Researcher: The target is endonuclease NucS from Bacillota, with this sequence: MQQIIDVLKTLRINPINEEFDLQAEIEKLLIAAGITHERECYLGRGNRVDFLTSNDGIAIEVKKGKPNKMQAISQLRRYSEFDRVKGIILVIEKNMDIPKILNGKPCVSLGLNKLWGIAL

The starting minibinder is: GIKKIMKKIVHKTYYFLESSLDLLVYIIEASGLLSQEQKDELFEIERGIKQGLKKIKKKAIKALF

Computed backbone of the complex, before any changes:
């Protein structure tokens, strides 16, 4: 999980632009790092995650705009209930304070505005 | 150009609709009125709507090129 976080921290979009396909940029980083994954992975029971890494089962959910905190946590909690999901990374423009553990699984929020502010 | 502005509008509209759908579904789920089976069906319906919205967005962007 830390390897994937470190790879995602190298994401460089200056500034975040509505024209950039954030999911495509993340996929490029995963491919370059040799991280095998499924894109738009259907977990079951109506749940689909933006990325699921094949080897270690890390779900990566990308949210743009202004998502509701309670809805986002509820969605990530549903993902945590699937055995295939061993950990969750939320990639989001403005950092969101989420639980560090959901259903016994590690959860991390990666705030792109804070990351790129540091990188600038 | 006008094509760049239209592309930006299409993207913003998609993210707004996706977020609004997520919130609506969450409100319905959180109501406590649904069985687990009904919640699972609600999530399946939401997934189908999101797939349709993504297809519409993709076609609209492609038409602008």
């Amino acid at each position: 999980m830390q390897q994937i976080i470190d790879v995602l921290k190298t994401l460089r979009i200056n500034p975040i632009n509505e024209e950039f396909d954030l999911q495509a940029e993340i996929e490029k980083l995963l491919i370059a790092a040799g991280i095998t994954h499924e894109r738009e992975c259907y977990l079951g029971r109506g749940n689909r995650v933006d990325f699921l890494t094949s080897n270690d089962g890390i779900a990566i959910e990308v949210k743009k705009g202004k998502p509701n905190k309670m809805q986002a946590i509820s969605q990530l909690r549903r993902y945590s209930e699937f055995d295939r999901v061993k950990g969750i990374i939320l990639v989001i423009e403005k950092n969101m304070d989420i639980p560090k553990i959901l259903n016994g699984k590690p959860c991390v929020s990666l705030g792109l505005n804070k990351l790129w502010g540091i990188a600038l | 150009g006008i094509k760049k502005i239209m592309k930006k509008i299409v993207h913003k509209t998609y993210y707004f609709l996706e977020s609004s759908l997520d919130l609506l579904v969450y409100i319905i789920e959180a109501s406590g009125l649904l069985s687990q089976e009904q919640k699972d069906e609600l999530f399946e319906i939401e997934r189908g709507i999101k797939q349709g919205l993504k297809k519409i967005k993709k076609k609209a962007i492609k038409a602008l090129f």

Modeller: Every structure and outcome here is computed, and none is measured.

Researcher: Assume the first step introduces D22Q into the binder. Is binding predicted to drop?

Modeller: Yes, sharply. The binder's Asp22, on helix 1, forms a salt bridge with target Lys63 and rests against target Gln71. With glutamine, no reliable bound arrangement emerges. Glutamine is polar but neutral, which suggests that the negative charge matters. The starting design remains our baseline.

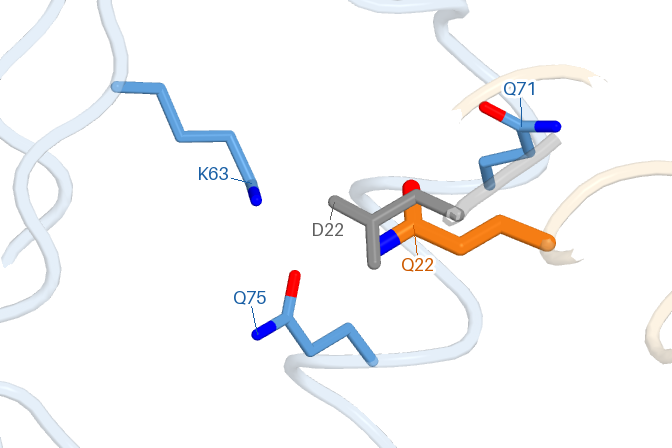
D22Q is shown with the old side chain in gray, the new one in orange, and target Lys63, Gln71 and Gln75 in blue. The close-ups each come from a single predicted structure, whose polar contacts are dashed; a bond that most other predictions lack is treated as absent in the text.

Researcher: Does D40T reduce the binder's affinity?

Modeller: Yes, predicted affinity falls steeply, so Asp40 stays. This helix 2 residue lies against target Arg45, whereas the threonine variant cannot be placed with confidence. An acid may suit that positive neighbour, and threonine's branching is also less favorable in helices.

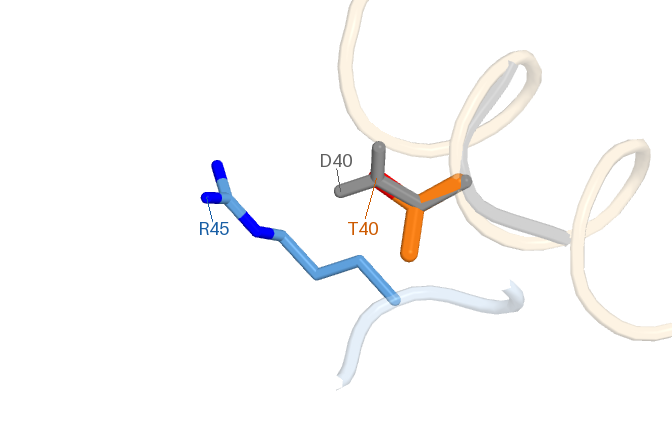
D40T is overlaid on the earlier design's pose, beside target Arg45.

Researcher: Would Y15W help or hurt the interaction?

Modeller: Neither, really, in the predictions. On helix 1, tryptophan leans on target Lys64 just as tyrosine does, although binder Lys8 and Lys12 lose touch with target Glu18. Either ring seems able to support the lysine, and the baseline keeps Tyr15.

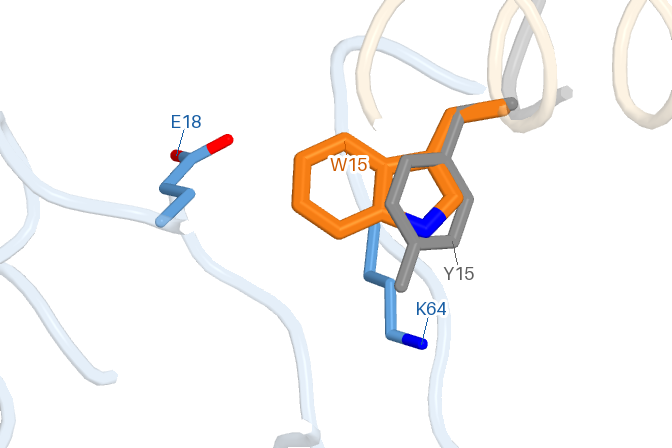
Y15W is shown with target Glu18 and Lys64.

Researcher: Is it correct to say that Y15K outperforms the baseline?

Modeller: No, it is predicted to bind far worse and is set aside. Where binder Tyr15 meets target Lys64 in the baseline, this variant has no dependable pose. Replacing a broad ring with a positive side chain plausibly costs packing surface and adds repulsion.

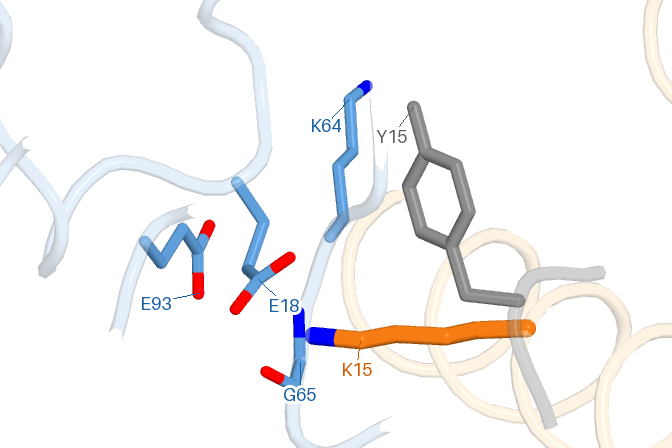
Y15K is shown with target Glu18, Lys64, Gly65 and Glu93.

Researcher: Suppose D22S is introduced. Is binding predicted to drop?

Modeller: Yes, it is, so Asp22 stays. Aspartate's contacts with target Lys63 and Gln71 give way to an uncertain placement of the binder. Serine and glutamine differ in size but are both neutral, which again points to the missing charge.

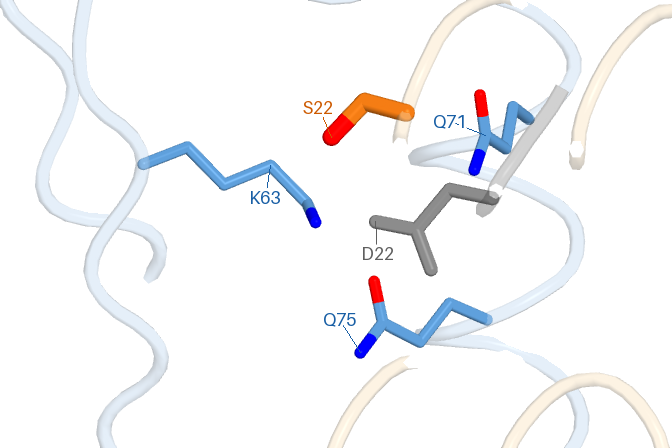
D22S is shown with target Lys63, Gln71 and Gln75.

Researcher: Does S19N reduce affinity?

Modeller: No, predicted affinity rises greatly, and this variant becomes the baseline. Ser19 on the binder's helix 1 only grazes target Lys64. Asparagine hydrogen-bonds to that residue's backbone and nestles against target Pro67. Its longer reach probably lets it engage this loop, outweighing the loss of a hydrogen bond from binder Glu29 to target Ser74.

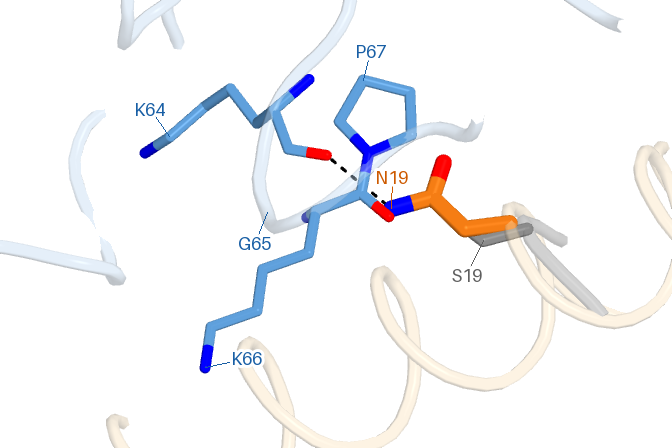
S19N is shown with target Lys64, Gly65, Lys66 and Pro67.

Researcher: Would R47W help or hurt?

Modeller: Neither, as modelled, so the baseline stands. Binder Arg47, on helix 2, presses against target Arg48, bringing like charges together. Tryptophan keeps the contact without the charge. Elsewhere, binder Lys7 reaches target Glu19, while binder Glu44 loses its packing against target Tyr42. Trading the repulsion for a bulky ring apparently brings no net benefit.

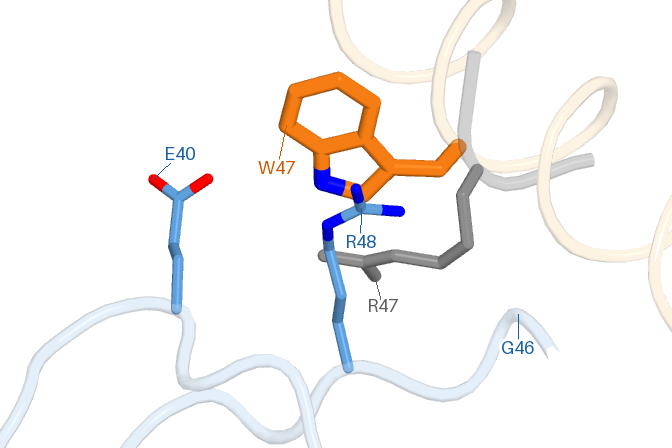
R47W is shown with target Glu40, Gly46 and Arg48.

Researcher: Is it fair to say that F43Y binds better than the baseline?

Modeller: No, predicted binding is on par, and Phe43 stays. Both rings sit on helix 2 against target Gly46 and Arg78, so the added hydroxyl seems to offer little. Binder Glu29 regains its hydrogen bond to target Ser74 and binder Lys7 meets target Glu19, without a clear advantage.

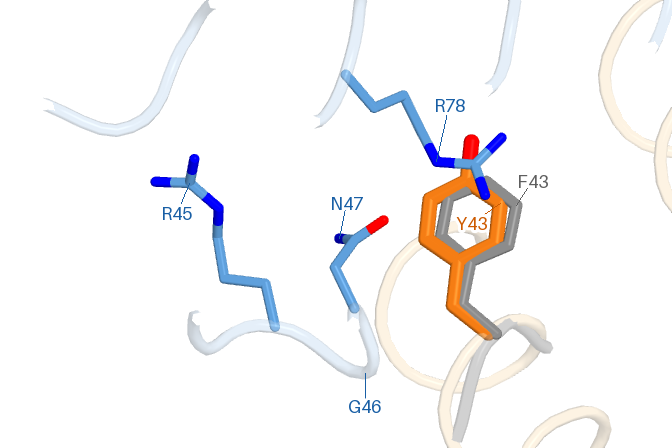
F43Y is shown with target Arg45, Gly46, Asn47 and Arg78.

Researcher: Assume the next step is F65N. Is binding predicted to drop?

Modeller: No, it is predicted to rise, and F65N joins S19N in the baseline. Neither phenylalanine nor asparagine makes lasting contact with the target from this loop position at the binder's C-terminus, so the contacts do not explain the gain.

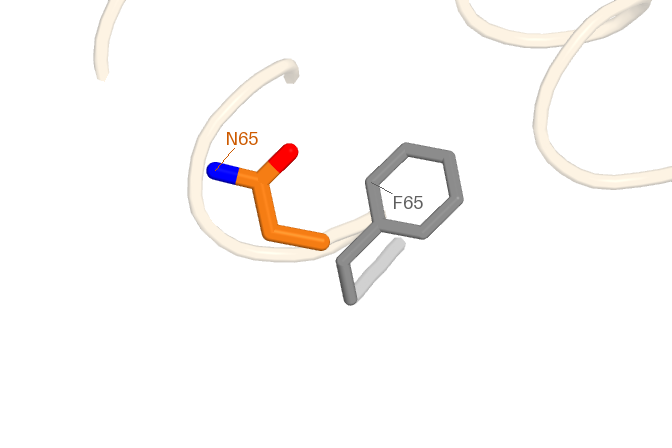
F65N is shown with no target residue near enough to draw.

Researcher: Does H11Y weaken affinity?

Modeller: No, computed affinity seems steady. Binder His11, on helix 1, only brushes target Glu18 and Glu19, while tyrosine settles against both. Extra aromatic contact with this acidic loop appears to be worth little, and the substitution is not kept.

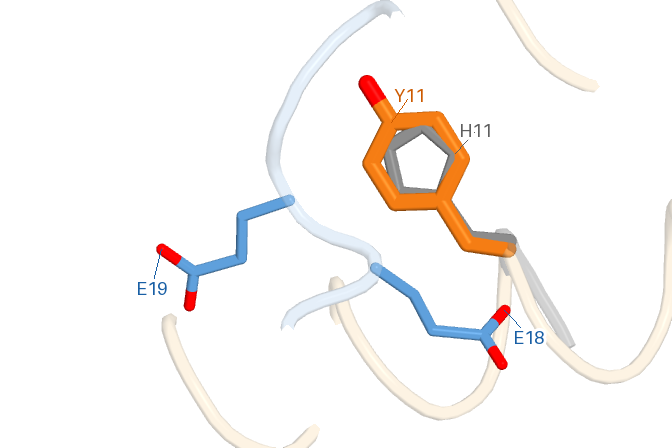
H11Y is shown with target Glu18 and Glu19.

Researcher: Would R47D help or hurt the interaction?

Modeller: It is predicted to help, and it enters the baseline. Binder Arg47 touches target Tyr42 but sits close to the positive target Arg48. Aspartate instead forms a salt bridge with Arg48 and fits against it and target Gly46. Turning repulsion into a polar pairing, which tryptophan does not supply, is the likely benefit. Binder Lys54 also ceases to crowd the like charge of target Arg39, and binder Lys4 gains contact with target Glu19.

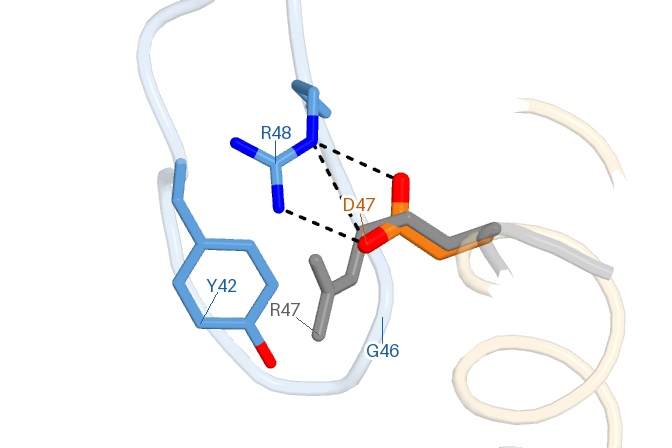
R47D is shown with target Tyr42, Gly46 and Arg48.

Researcher: Is it correct that D47N outperforms this baseline?

Modeller: No, the two are predicted to bind about equally, so Asp47 stays. Asparagine remains against target Gly46 and replaces the salt bridge to target Arg48 with a hydrogen bond, while binder Glu44 recovers its packing against target Tyr42. A short polar partner for Arg48 may therefore suffice, charged or not.

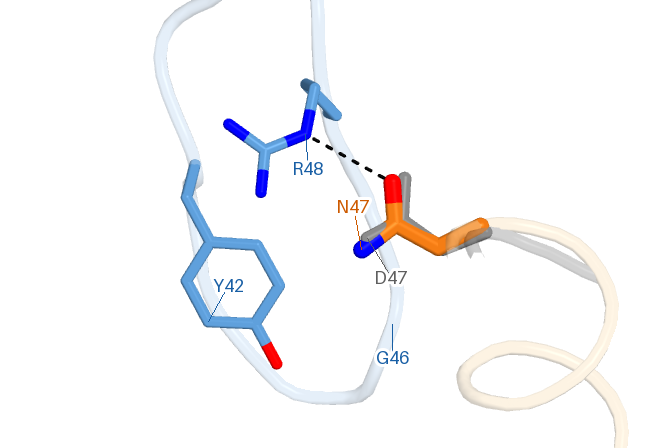
D47N is shown with target Tyr42, Gly46 and Arg48.

Researcher: If K4N is introduced, is binding expected to drop?

Modeller: No, it is expected to stay level, and the baseline is unchanged. Binder Lys4, early in helix 1, touches target Glu19. Asparagine has no persistent partner, and binder Lys8 also lets go of target Glu18. These contacts appear to contribute little.

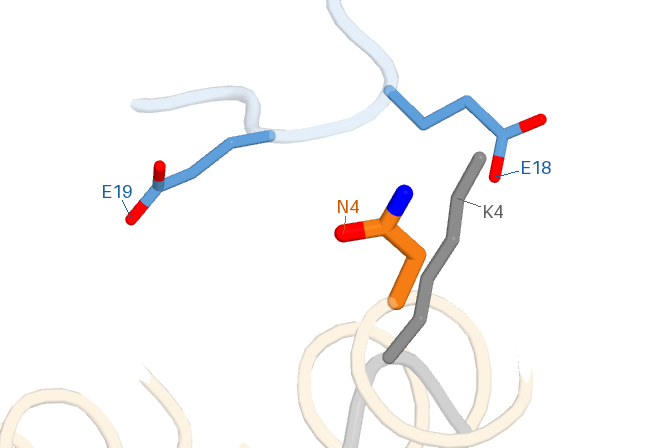
K4N is shown with target Glu18 and Glu19.

Researcher: Does H11R reduce affinity?

Modeller: No, predicted affinity holds steady, and His11 stays. Histidine and arginine both rest against target Glu19. Despite the opposite charges, no salt bridge appears, which may be why arginine adds nothing evident.

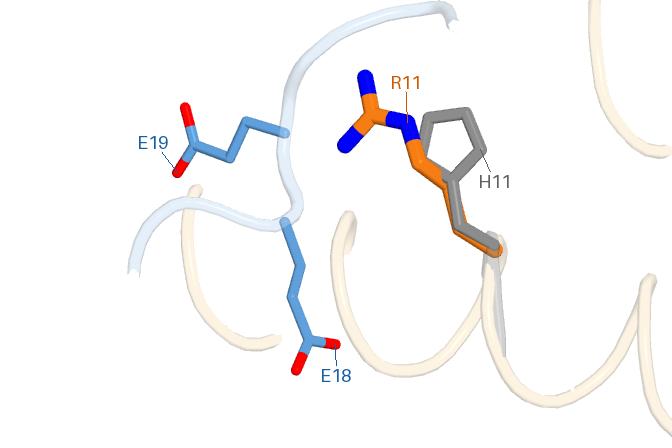
H11R is shown with target Glu18 and Glu19.

Researcher: Would D22E help or hurt?

Modeller: Neither, by prediction, so the baseline keeps Asp22. Glutamate preserves the salt bridge to target Lys63 and the contact with target Gln71, though it approaches the negative target Glu61. Set beside glutamine and serine, this supports the inference that charge matters more here than length.

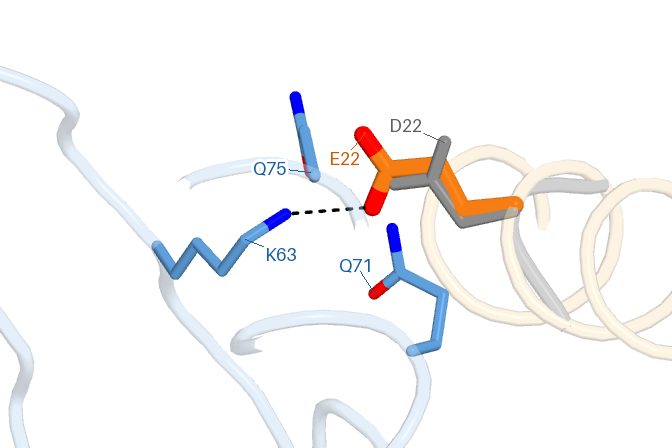
D22E is shown with target Lys63, Gln71 and Gln75.

Researcher: Is it correct to say that Y26V outperforms the baseline?

Modeller: No, its predicted binding is weaker, and it is not kept. Binder Tyr26, on helix 1, spans Met70, Gln71 and Ser74 on a target helix. Valine retains the first two but loses Ser74, probably because it is too short to cover that surface.

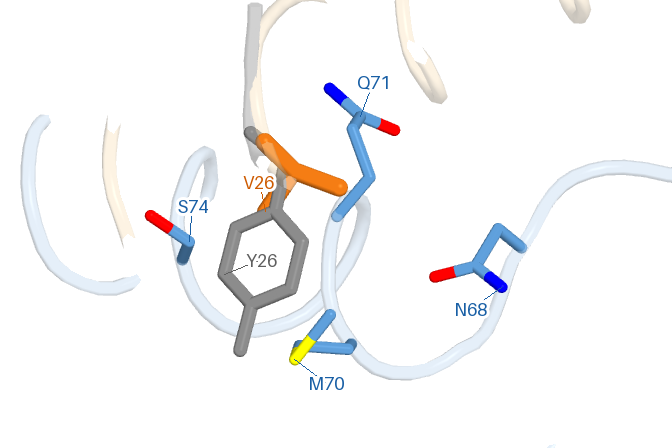
Y26V is shown with target Asn68, Met70, Gln71 and Ser74.

Researcher: Which design ranks highest overall?

Modeller: The one carrying S19N, R47D and F65N. It is predicted to bind far better than the start, with a confidently modelled interface. Its sequence is: GIKKIMKKIVHKTYYFLENSLDLLVYIIEASGLLSQEQKDELFEIEDGIKQGLKKIKKKAIKALN

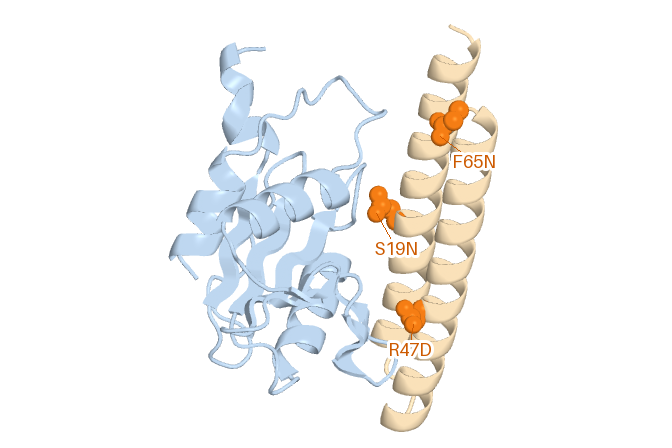
The whole final complex is shown with the target pale blue, the binder pale orange, and side chains that differ from the start as orange spheres.

Researcher: What does this target want from a binder?

Modeller: On the binder's helix 1, the predictions favor an aromatic ring at 15 against target Lys64, asparagine at 19 to bond with that lysine's backbone, an acid at 22 for target Lys63, and a large side chain such as tyrosine at 26. On helix 2, they favor aspartate over threonine at 40, beside target Arg45, and aspartate or asparagine at 47 for target Arg48. Phenylalanine and tyrosine serve equally at 43. Binder positions 4 and 11 tolerate the substitutions tried, and asparagine is preferred at 65 for unclear reasons.

The predictions argue against neutralizing binder position 22, shrinking 26, or placing positive charges at 15 and 47, where they face the target's own lysine and arginine.